# Substitutions Across a Nanobody Interface with an EF-Hand Domain

## The starting design and its pose

The target was an EF-hand domain-containing protein from Bdelloidea; EF-hands are helix-loop-helix units, many of which bind calcium. The binder was a nanobody of 121 residues. Structures and outcomes alike were computed rather than measured, so the effects described here are likely but unconfirmed.

Target sequence: MSSANEAANALPSNFDMNGLSKALSNPIQAFSMLDKNGDGRVTKEDLQSLLEQFGINGMAAKILSKYIFKQLDANGNGTIEPSDLVNAKGILSSLFKMKQGGGGF

Starting binder sequence: EVQLVESGGGLVQPGGSLRLSCAASGRTSSVLEYGWFRQAPGKGRELVASINGYGPSTYYPDSVEGRFTISRDNAKRMVYLQMNSLRAEDTAVYYCAALAELAPHRYRIYWGQGTQVTVSS

Computed backbone of the complex, before any changes:
């Protein structure tokens, strides 16, 4: 998809994927980082804030959170479930791989 | 609502062991996952173990894998953390946490007050 290429290009080349991957691998860990507002839901904005926490600039974080959220929001209700955050790790890994291998050929 | 009370912290020599306990009360049937987090001075809070609320699945980061074991007794409403081969870097306040579903698509983490673990000669 063209939006996948846009998302992959938004990733910084030197991004620390291990830290973010760890945060997204476990629902209670992910919620501990996202529950700053106490709203009880994971929104696109919560995901954007998490990406920014890991050093992704605001514009890139908006692009990435929009793409990842679109892939995970199966119900279309503007939120994702804690178990779905594990799948965000896979999406980020795919985007990182595209940037490393696909972006230059 | 879920309440969590930790116990079992203390002073221990390097290489020693401690077992932490977490007594859970309230609406514990709503808990999807329990976890143990720790926070050392000047550092952020980090997860060191988690276990599904009703299933057997556990998770450990590399820093404690093979040394720490989380377990749960739902009949007693207890969560445990067995810590073996303790090191100075394990010194921290340890917190029990519970991720609960309050309503469909609405979740919250409940935290205990913490228990101090100090690993020192």
């Amino acid at each position: 998809m063209s939006s996948a290429n846009e998302a992959a290009n938004a990733l910084p080349s030197n991004f620390d994927m291990n830290g973010l991957s760890k945060a997204l691998s476990n629902p209670i860990q992910a919620f501990s980082m996202l529950d700053k507002n106490g709203d009880g839901r994971v929104t696109k904005e919560d995901l954007q804030s998490l990406l920014e926490q890991f050093g992704i600039n605001g514009m890139a974080a908006k692009i990435l959170s929009k793409y990842i959220f679109k892939q995970l929001d199966a119900n279309g209700n503007g939120t994702i479930e804690p178990s779905d955050l594990v799948n965000a790790k896979g999406i980020l890994s795919s985007l990182f791989k595209m940037k490393q291998g696909g972006g230059g050929f | 609502e879920v309440q969590l009370v930790e116990s079992g912290g203390g002073l221990v020599q390097p290489g020693g062991s401690l077992r932490l306990s977490c007594a859970a009360s309230g609406r514990t049937s709503s808990v999807l996952e329990y976890g143990w987090f720790r926070q050392a001075p000047g550092k952020g809070r980090e997860l060191v173990a988690s276990i599904n609320g009703y299933g057997p699945s556990t998770y450990y980061p590399d820093s404690v894998e093979g040394r720490f074991t989380i377990s749960r007794d739902n009949a007693k409403r207890m969560v445990y953390l067995q810590m073996n081969s303790l090191r100075a870097e394990d010194t921290a306040v340890y917190y029990c946490a519970a991720l609960a579903e309050l309503a469909p698509h609405r979740y919250r983490i409940y935290w205990g007050q913490g228990t101090q673990v100090t690993v020192s000669s």

In the modelled pose, the binder covered the target's largely helical stretch S25–S32 and the nearby loops around G40 and E81. In CDR1, the side chain of E33 hydrogen-bonded to the target's N26 and to the backbone of its I28, and also lay against I28. S50 and Y59 in CDR2 met N26, as did framework L47, which also contacted Q29. In CDR3, L99 sat among P27, I28, F31 and P82, while Y107 covered F31, E81 and P82. H105 and R106 reached E81 and the backbone of D39. I109, with framework F37 and W111, completed the contact near S32. Each trial below altered the template, meaning the best design so far.

## The CDR3 contacts with F31, S32 and the loops

Trial 1 made one substitution, I109→R, in CDR3. I109 had rested against the target's F31 and S32. The change was predicted to hurt, and the template stayed as it was. The model did not settle on a placement for R109. A likely reason is that a charged side chain replaced a greasy one beside F31.

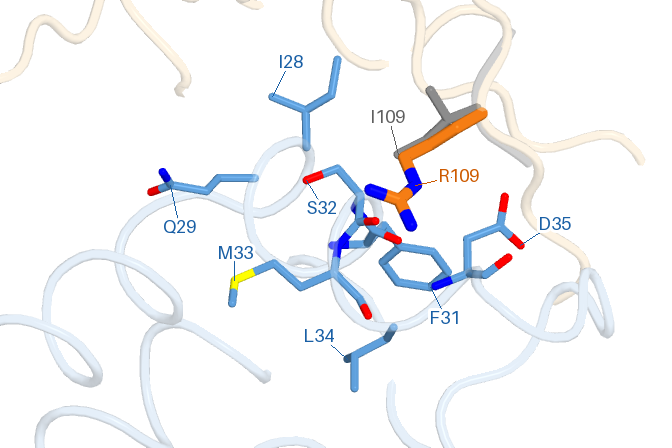
I109→R laid onto the earlier design's pose, with the old side chain in gray, the new one in orange and target residues including F31 and S32 in blue. Throughout, dashed lines are the polar contacts of just the one model drawn; the text goes by what most predictions agree on, which may be fewer bonds.

Trial 2 combined E33→F, P104→L, R106→P and Y107→S. E33 had bonded to N26 and I28, R106 to the backbone of D39, and Y107 to E81 and the backbone of G40, besides covering F31 and P82; P104 had no steady contact. For this variant, predicted affinity relative to the template fell, and the substitutions were dropped. No reliable pose emerged. The small S107 probably could not replace the broad aromatic surface of Y107, though the four effects were not separated.

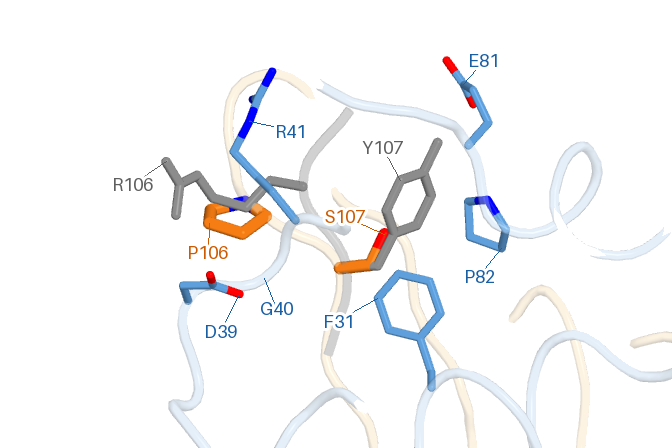
Y107→S and R106→P laid onto the earlier design's pose, near the target's F31, D39, G40, E81 and P82.

Trial 3 combined E33→G, G35→V and H105→N. E33 had its bonds to N26 and I28, G35 grazed I28, and H105 hydrogen-bonded to E81 and lay against it. With these substitutions, the binder was expected to bind less tightly, and the template was kept. None of the new residues could be placed with confidence. Added bulk at position 35 may have contributed.

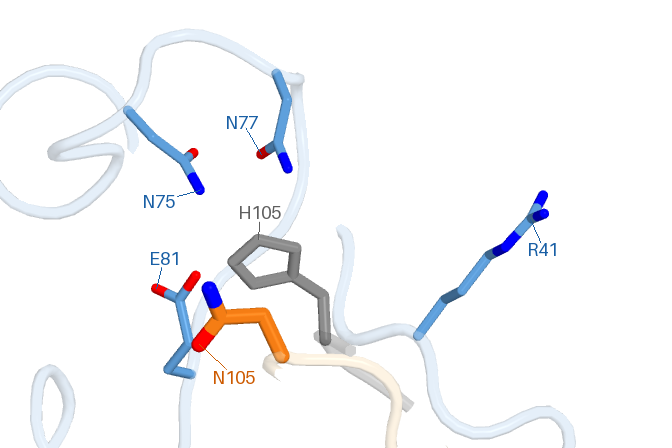
H105→N near the target's R41, N75, N77 and E81.

## The L99 site between P27, I28, F31 and P82

Trial 4 paired L99→R with R106→S. L99 had filled the space bounded by P27, I28, F31 and P82, and R106 had bonded to the backbone of D39 while lying near the like-charged R41. The pair was predicted to hurt, so the template did not change. The variant's contacts remained unresolved. Arginine's charge was probably a poor match for that mostly nonpolar site, but the share of R106→S is unknown.

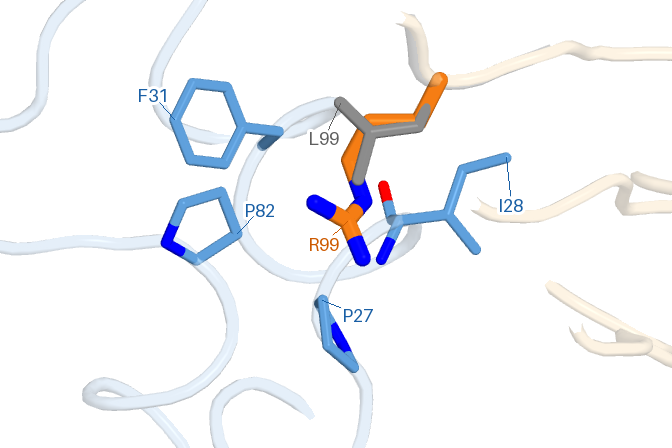
L99→R laid onto the earlier design's pose, near the target's P27, I28, F31 and P82.

Trial 5 combined E33→Y, A97→G, L99→I and Y107→D. The three larger residues had the contacts already described, and A97 only brushed I28. For this variant, affinity was predicted to fall below that of the template, which was retained. The new side chains had no dependable position. An aspartate at 107 would probably be repelled by the target's E81, which carries the same charge.

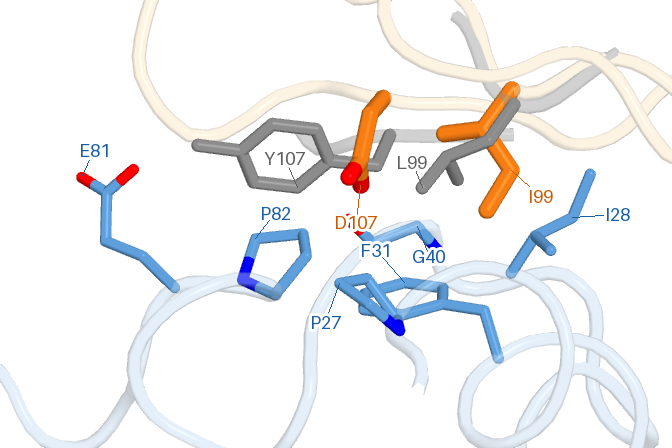
Y107→D and L99→I laid onto the earlier design's pose, near the target's P27, I28, F31, G40, E81 and P82.

Trial 6 combined E33→L, S50→D and L99→V. E33 and S50 had both hydrogen-bonded to N26, and L99 had occupied its nonpolar site. With the three substitutions, the binder was expected to bind less tightly, and none was carried forward. The model again gave no trustworthy pose. Valine is smaller than leucine and probably filled the site less well, although the other two changes may have mattered as much.

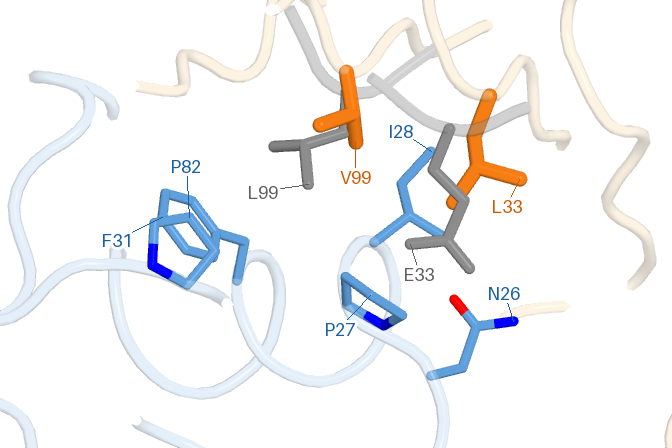
L99→V and E33→L near the target's N26, P27, I28, F31 and P82.

Trial 7 combined Y59→R, A98→L, L99→F and I109→R. Y59 had lain against N26, A98 had lightly touched I28, and L99 and I109 had both met F31. The combination was predicted to hurt, leaving the template in place. Its contacts could not be assigned. Arginine at 109 again put charge where a nonpolar side chain had been, a likely contributor among several.

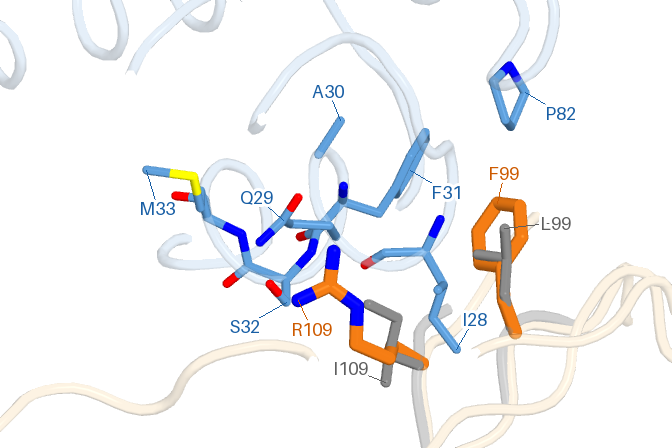
L99→F and I109→R laid onto the earlier design's pose, near target residues including I28, F31, S32 and P82.

## CDR1 and CDR2 around N26 and I28

Trial 8 tested G35→V alone. G35 had made only slight contact with the target's I28. For the G35→V variant, predicted affinity relative to the template fell, and glycine was kept. The position of V35 was uncertain. The extra bulk probably did not suit this spot.

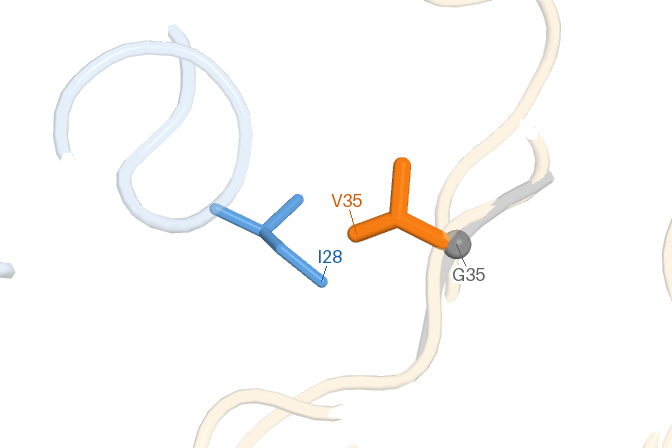
G35→V laid onto the earlier design's pose, near the target's I28.

Trial 9 combined Y34→S, G35→P, Y59→P and Y107→F. Y34 and G35 had just reached I28, Y59 had covered N26, and Y107 had joined its ring contacts to hydrogen bonds with E81 and G40. With these substitutions, the binder was expected to bind less tightly, so the template stood. No contact could be read with confidence. Loss of the large aromatic side chain at 59 may have played a part.

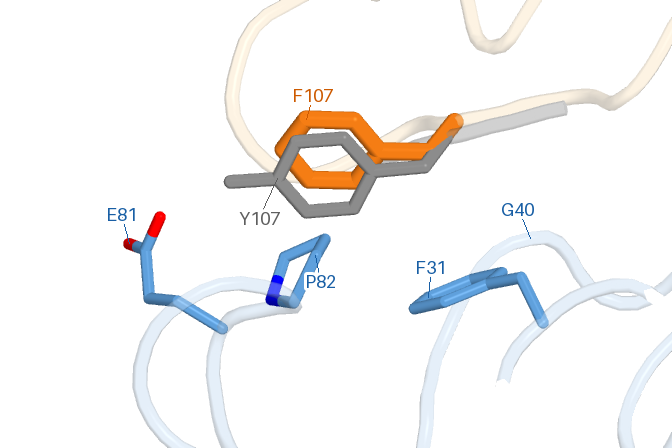
Y107→F laid onto the earlier design's pose, near the target's F31, G40, E81 and P82.

Trial 10 paired S50→Y with L99→S. S50 had hydrogen-bonded to N26, and L99 had met P27, I28, F31 and P82. The pair was predicted to hurt, and neither substitution was kept. The model offered no firm pose. Serine, small and polar, probably left the L99 site poorly filled, but the effect of Y50 was not isolated.

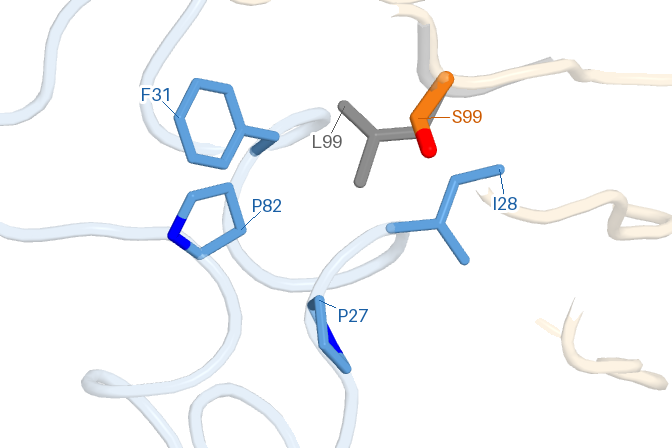
L99→S laid onto the earlier design's pose, near the target's P27, I28, F31 and P82.

Trial 11 tested E33→H alone. E33 had hydrogen-bonded to N26 and to the backbone of I28, and had lain against I28. For the E33→H variant, predicted affinity stayed about level with the template, which was retained. H33 gave up those contacts and rested against P27 instead. The contacts do not explain why so little was lost.

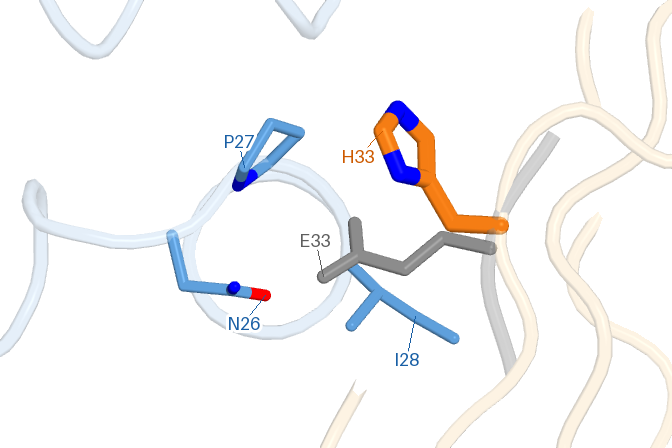
E33→H near the target's N26, P27 and I28.

Trial 12 paired E33→K with G35→S. E33 had the same contacts as before, and G35 touched I28 only lightly. With both substitutions, the binder was expected to bind less tightly, and the template was unchanged. Neither new side chain had a clear place. Reversing the charge at 33 may have disfavored the original bonding pattern, though S35 could also have contributed.

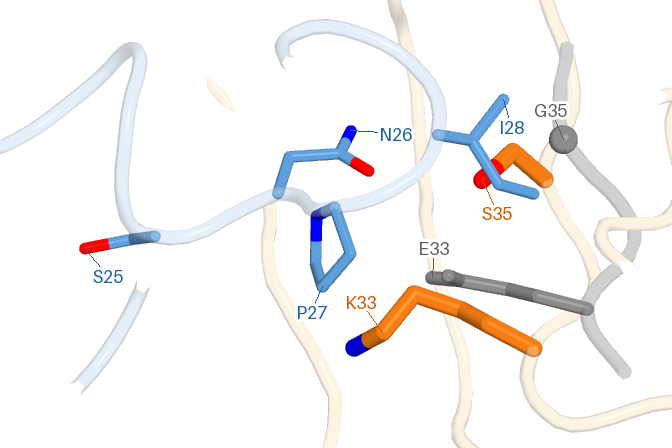
E33→K and G35→S near the target's S25, N26, P27 and I28.

## Position 107 and its neighbors

Trial 13 combined Y34→P, S50→A and Y107→F. Y34 had grazed I28, S50 had hydrogen-bonded to N26, and Y107 had covered F31, E81 and P82 with hydrogen bonds to E81 and the backbone of G40. The combination was predicted to help, and it became the new template. F107 kept the ring contacts and the backbone bond to G40 but lost the bond to E81. A50 made slight contact with N26 and I28, and P34 had no steady contact. Elsewhere, L47 gained I28 and Y59 gained S25, E33 no longer lay against I28, and E101 came near the like-charged E81. Phenylalanine probably preserved the nonpolar contact, but the gain cannot be credited to any one substitution.

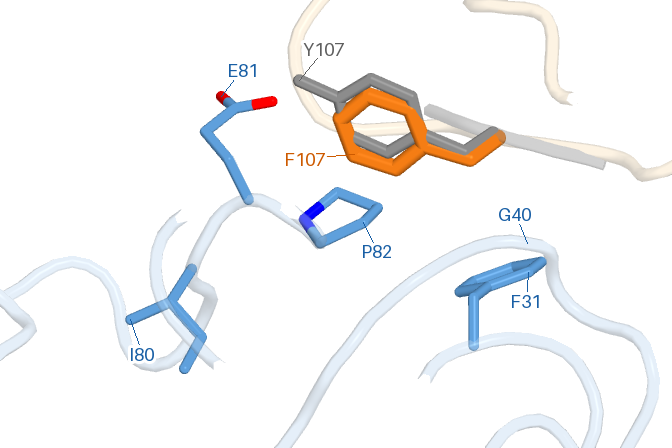
Y107→F near the target's F31, G40, I80, E81 and P82.

Trial 14 combined L99→A, E101→D, R106→K and F107→G. L99 and F107 had held the nonpolar patch, E101 had faced E81, and R106 had lightly touched D39, G40 and R41. For this variant, predicted affinity fell far below that of the template, which was kept. No pose could be trusted. Removing two large nonpolar side chains together is the likeliest reason.

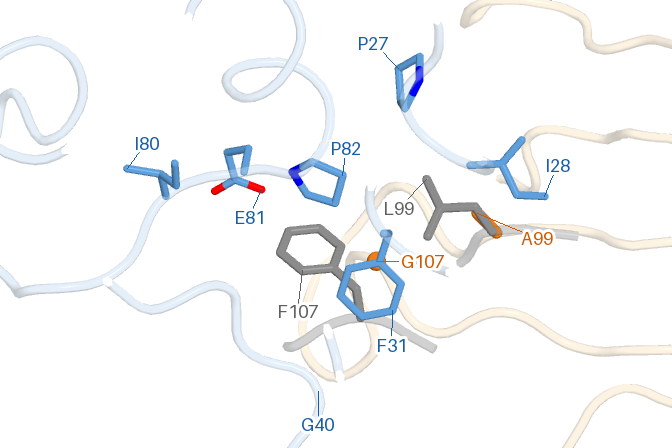
F107→G and L99→A laid onto the earlier design's pose, near the target's P27, I28, F31, G40, E81 and P82.

## The CDR3 rim, CDR1 and the outer loops

Trial 15 tested E101→R alone. E101 had lain near the target's E81, negative against negative. With E101→R, the binder was expected to bind more tightly, and the substitution was carried forward. R101 formed a salt bridge with E81, so attraction probably replaced repulsion.

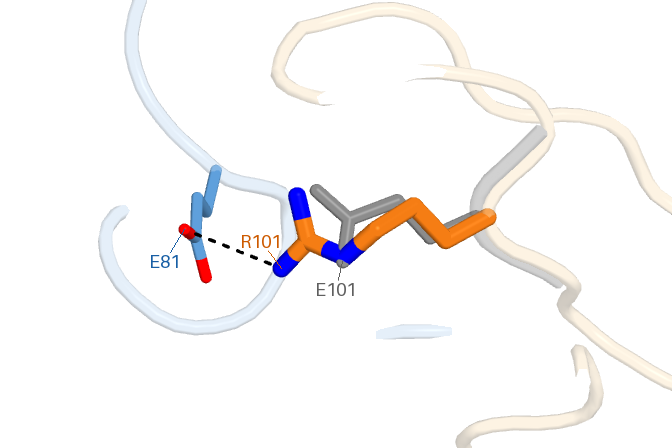
E101→R near the target's E81.

Trial 16 paired V31→I with P34→Y, which restored the starting residue at 34. Neither V31 nor P34 had a steady target contact. The pair was predicted to help, and both substitutions entered the template. I31 still had no steady contact, Y34 touched I28 slightly, and E33 again lay against I28. That regained contact may have contributed, but the two changes were not separated.

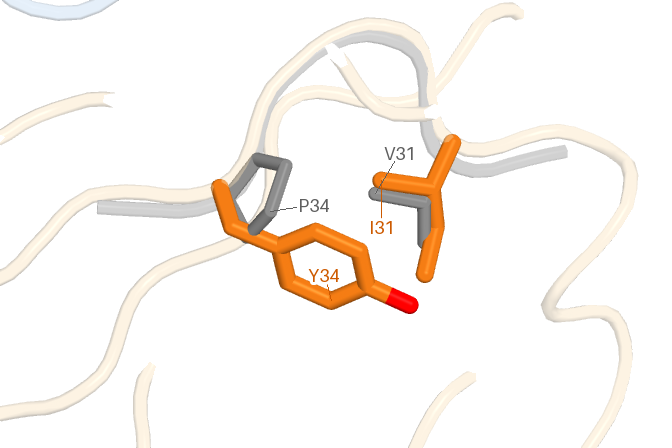
P34→Y and V31→I, with no target residue close enough to be drawn.

Trial 17 combined N52→E, G55→E, A103→S and H105→I. H105 had hydrogen-bonded to N77 and T79; the other three had no steady contact. For this variant, predicted affinity rose relative to the template, and all four substitutions were kept. I105 made only light contact with G40, R41, N77 and T79, while R106 regained its bond to the backbone of D39. E52, E55 and S103 still met nothing steadily, so the contacts do not fully explain the gain.

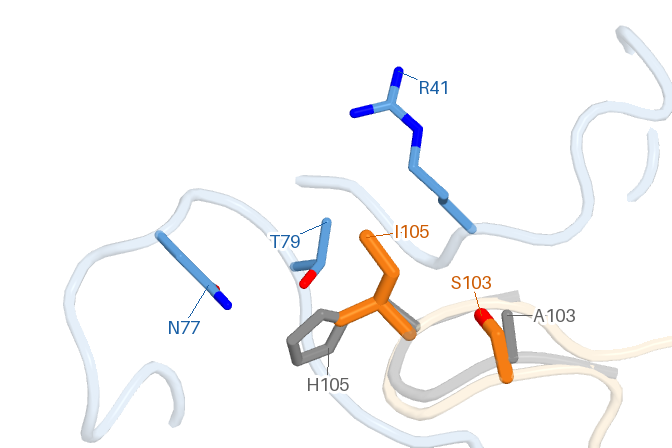
H105→I and A103→S near the target's R41, N77 and T79.

## E33 in the altered interface

Trial 18 returned to E33→H, now in the altered template. E33 again had its two hydrogen bonds, to N26 and the backbone of I28, and its contact with I28. The change was predicted to hurt, and glutamate was kept. H33 rested against P27, as it had in trial 11. Loss of the hydrogen bonds is a plausible reason, but the contacts do not show why the same change had been neutral earlier.

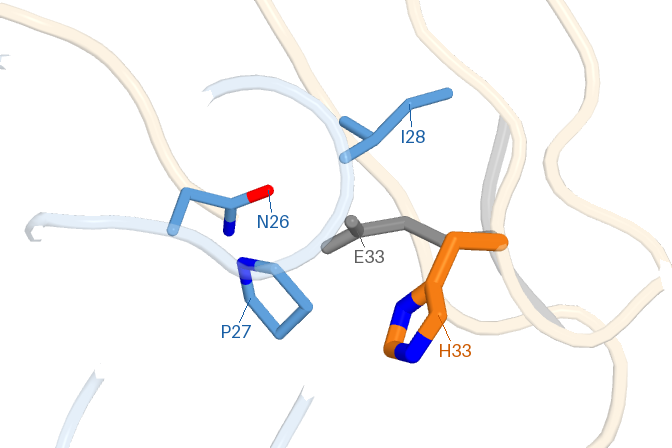
E33→H near the target's N26, P27 and I28.

The overall best was therefore the design from trial 17, predicted to bind far better than the starting design.

Final binder sequence: EVQLVESGGGLVQPGGSLRLSCAASGRTSSILEYGWFRQAPGKGRELVAAIEGYEPSTYYPDSVEGRFTISRDNAKRMVYLQMNSLRAEDTAVYYCAALARLSPIRFRIYWGQGTQVTVSS

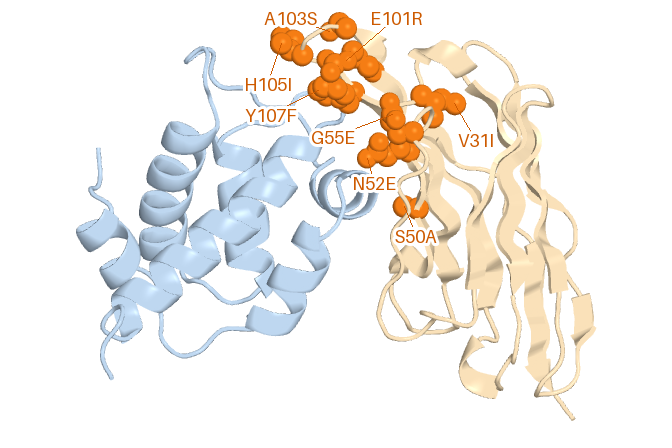
The whole final complex, with the target in pale blue, the binder in pale orange and the side chains that differ from the start as orange spheres.

## What this target wants from a binder

The predictions favored a nonpolar core flanked by a few well-placed polar contacts. Leucine at 99 served the site formed by P27, I28, F31 and P82; every replacement tried there accompanied a predicted loss, though never alone. At 107 a large aromatic ring was favored, and phenylalanine was acceptable in the best design despite losing the bond to E81. Isoleucine suited 109, where arginine alone was predicted to hurt.

Near N26 and I28, glutamate at 33 was the safest choice, with histidine neutral in one setting and worse in another. Glycine was favored at 35, where valine alone was predicted to hurt. Alanine was tolerated at 50, and tyrosine at 59 contacted S25 and N26 in the final model. Beside E81, the clearest lesson was charge: arginine at 101 was favored over glutamate. Arginine at 106 could bond to the backbone of D39, but its replacements were never tested alone.

The predictions therefore advise against charge in the nonpolar core, added bulk at 35 and negative charge facing E81. The benefits of the changes at 31, 52, 55, 103 and 105 remain unassigned.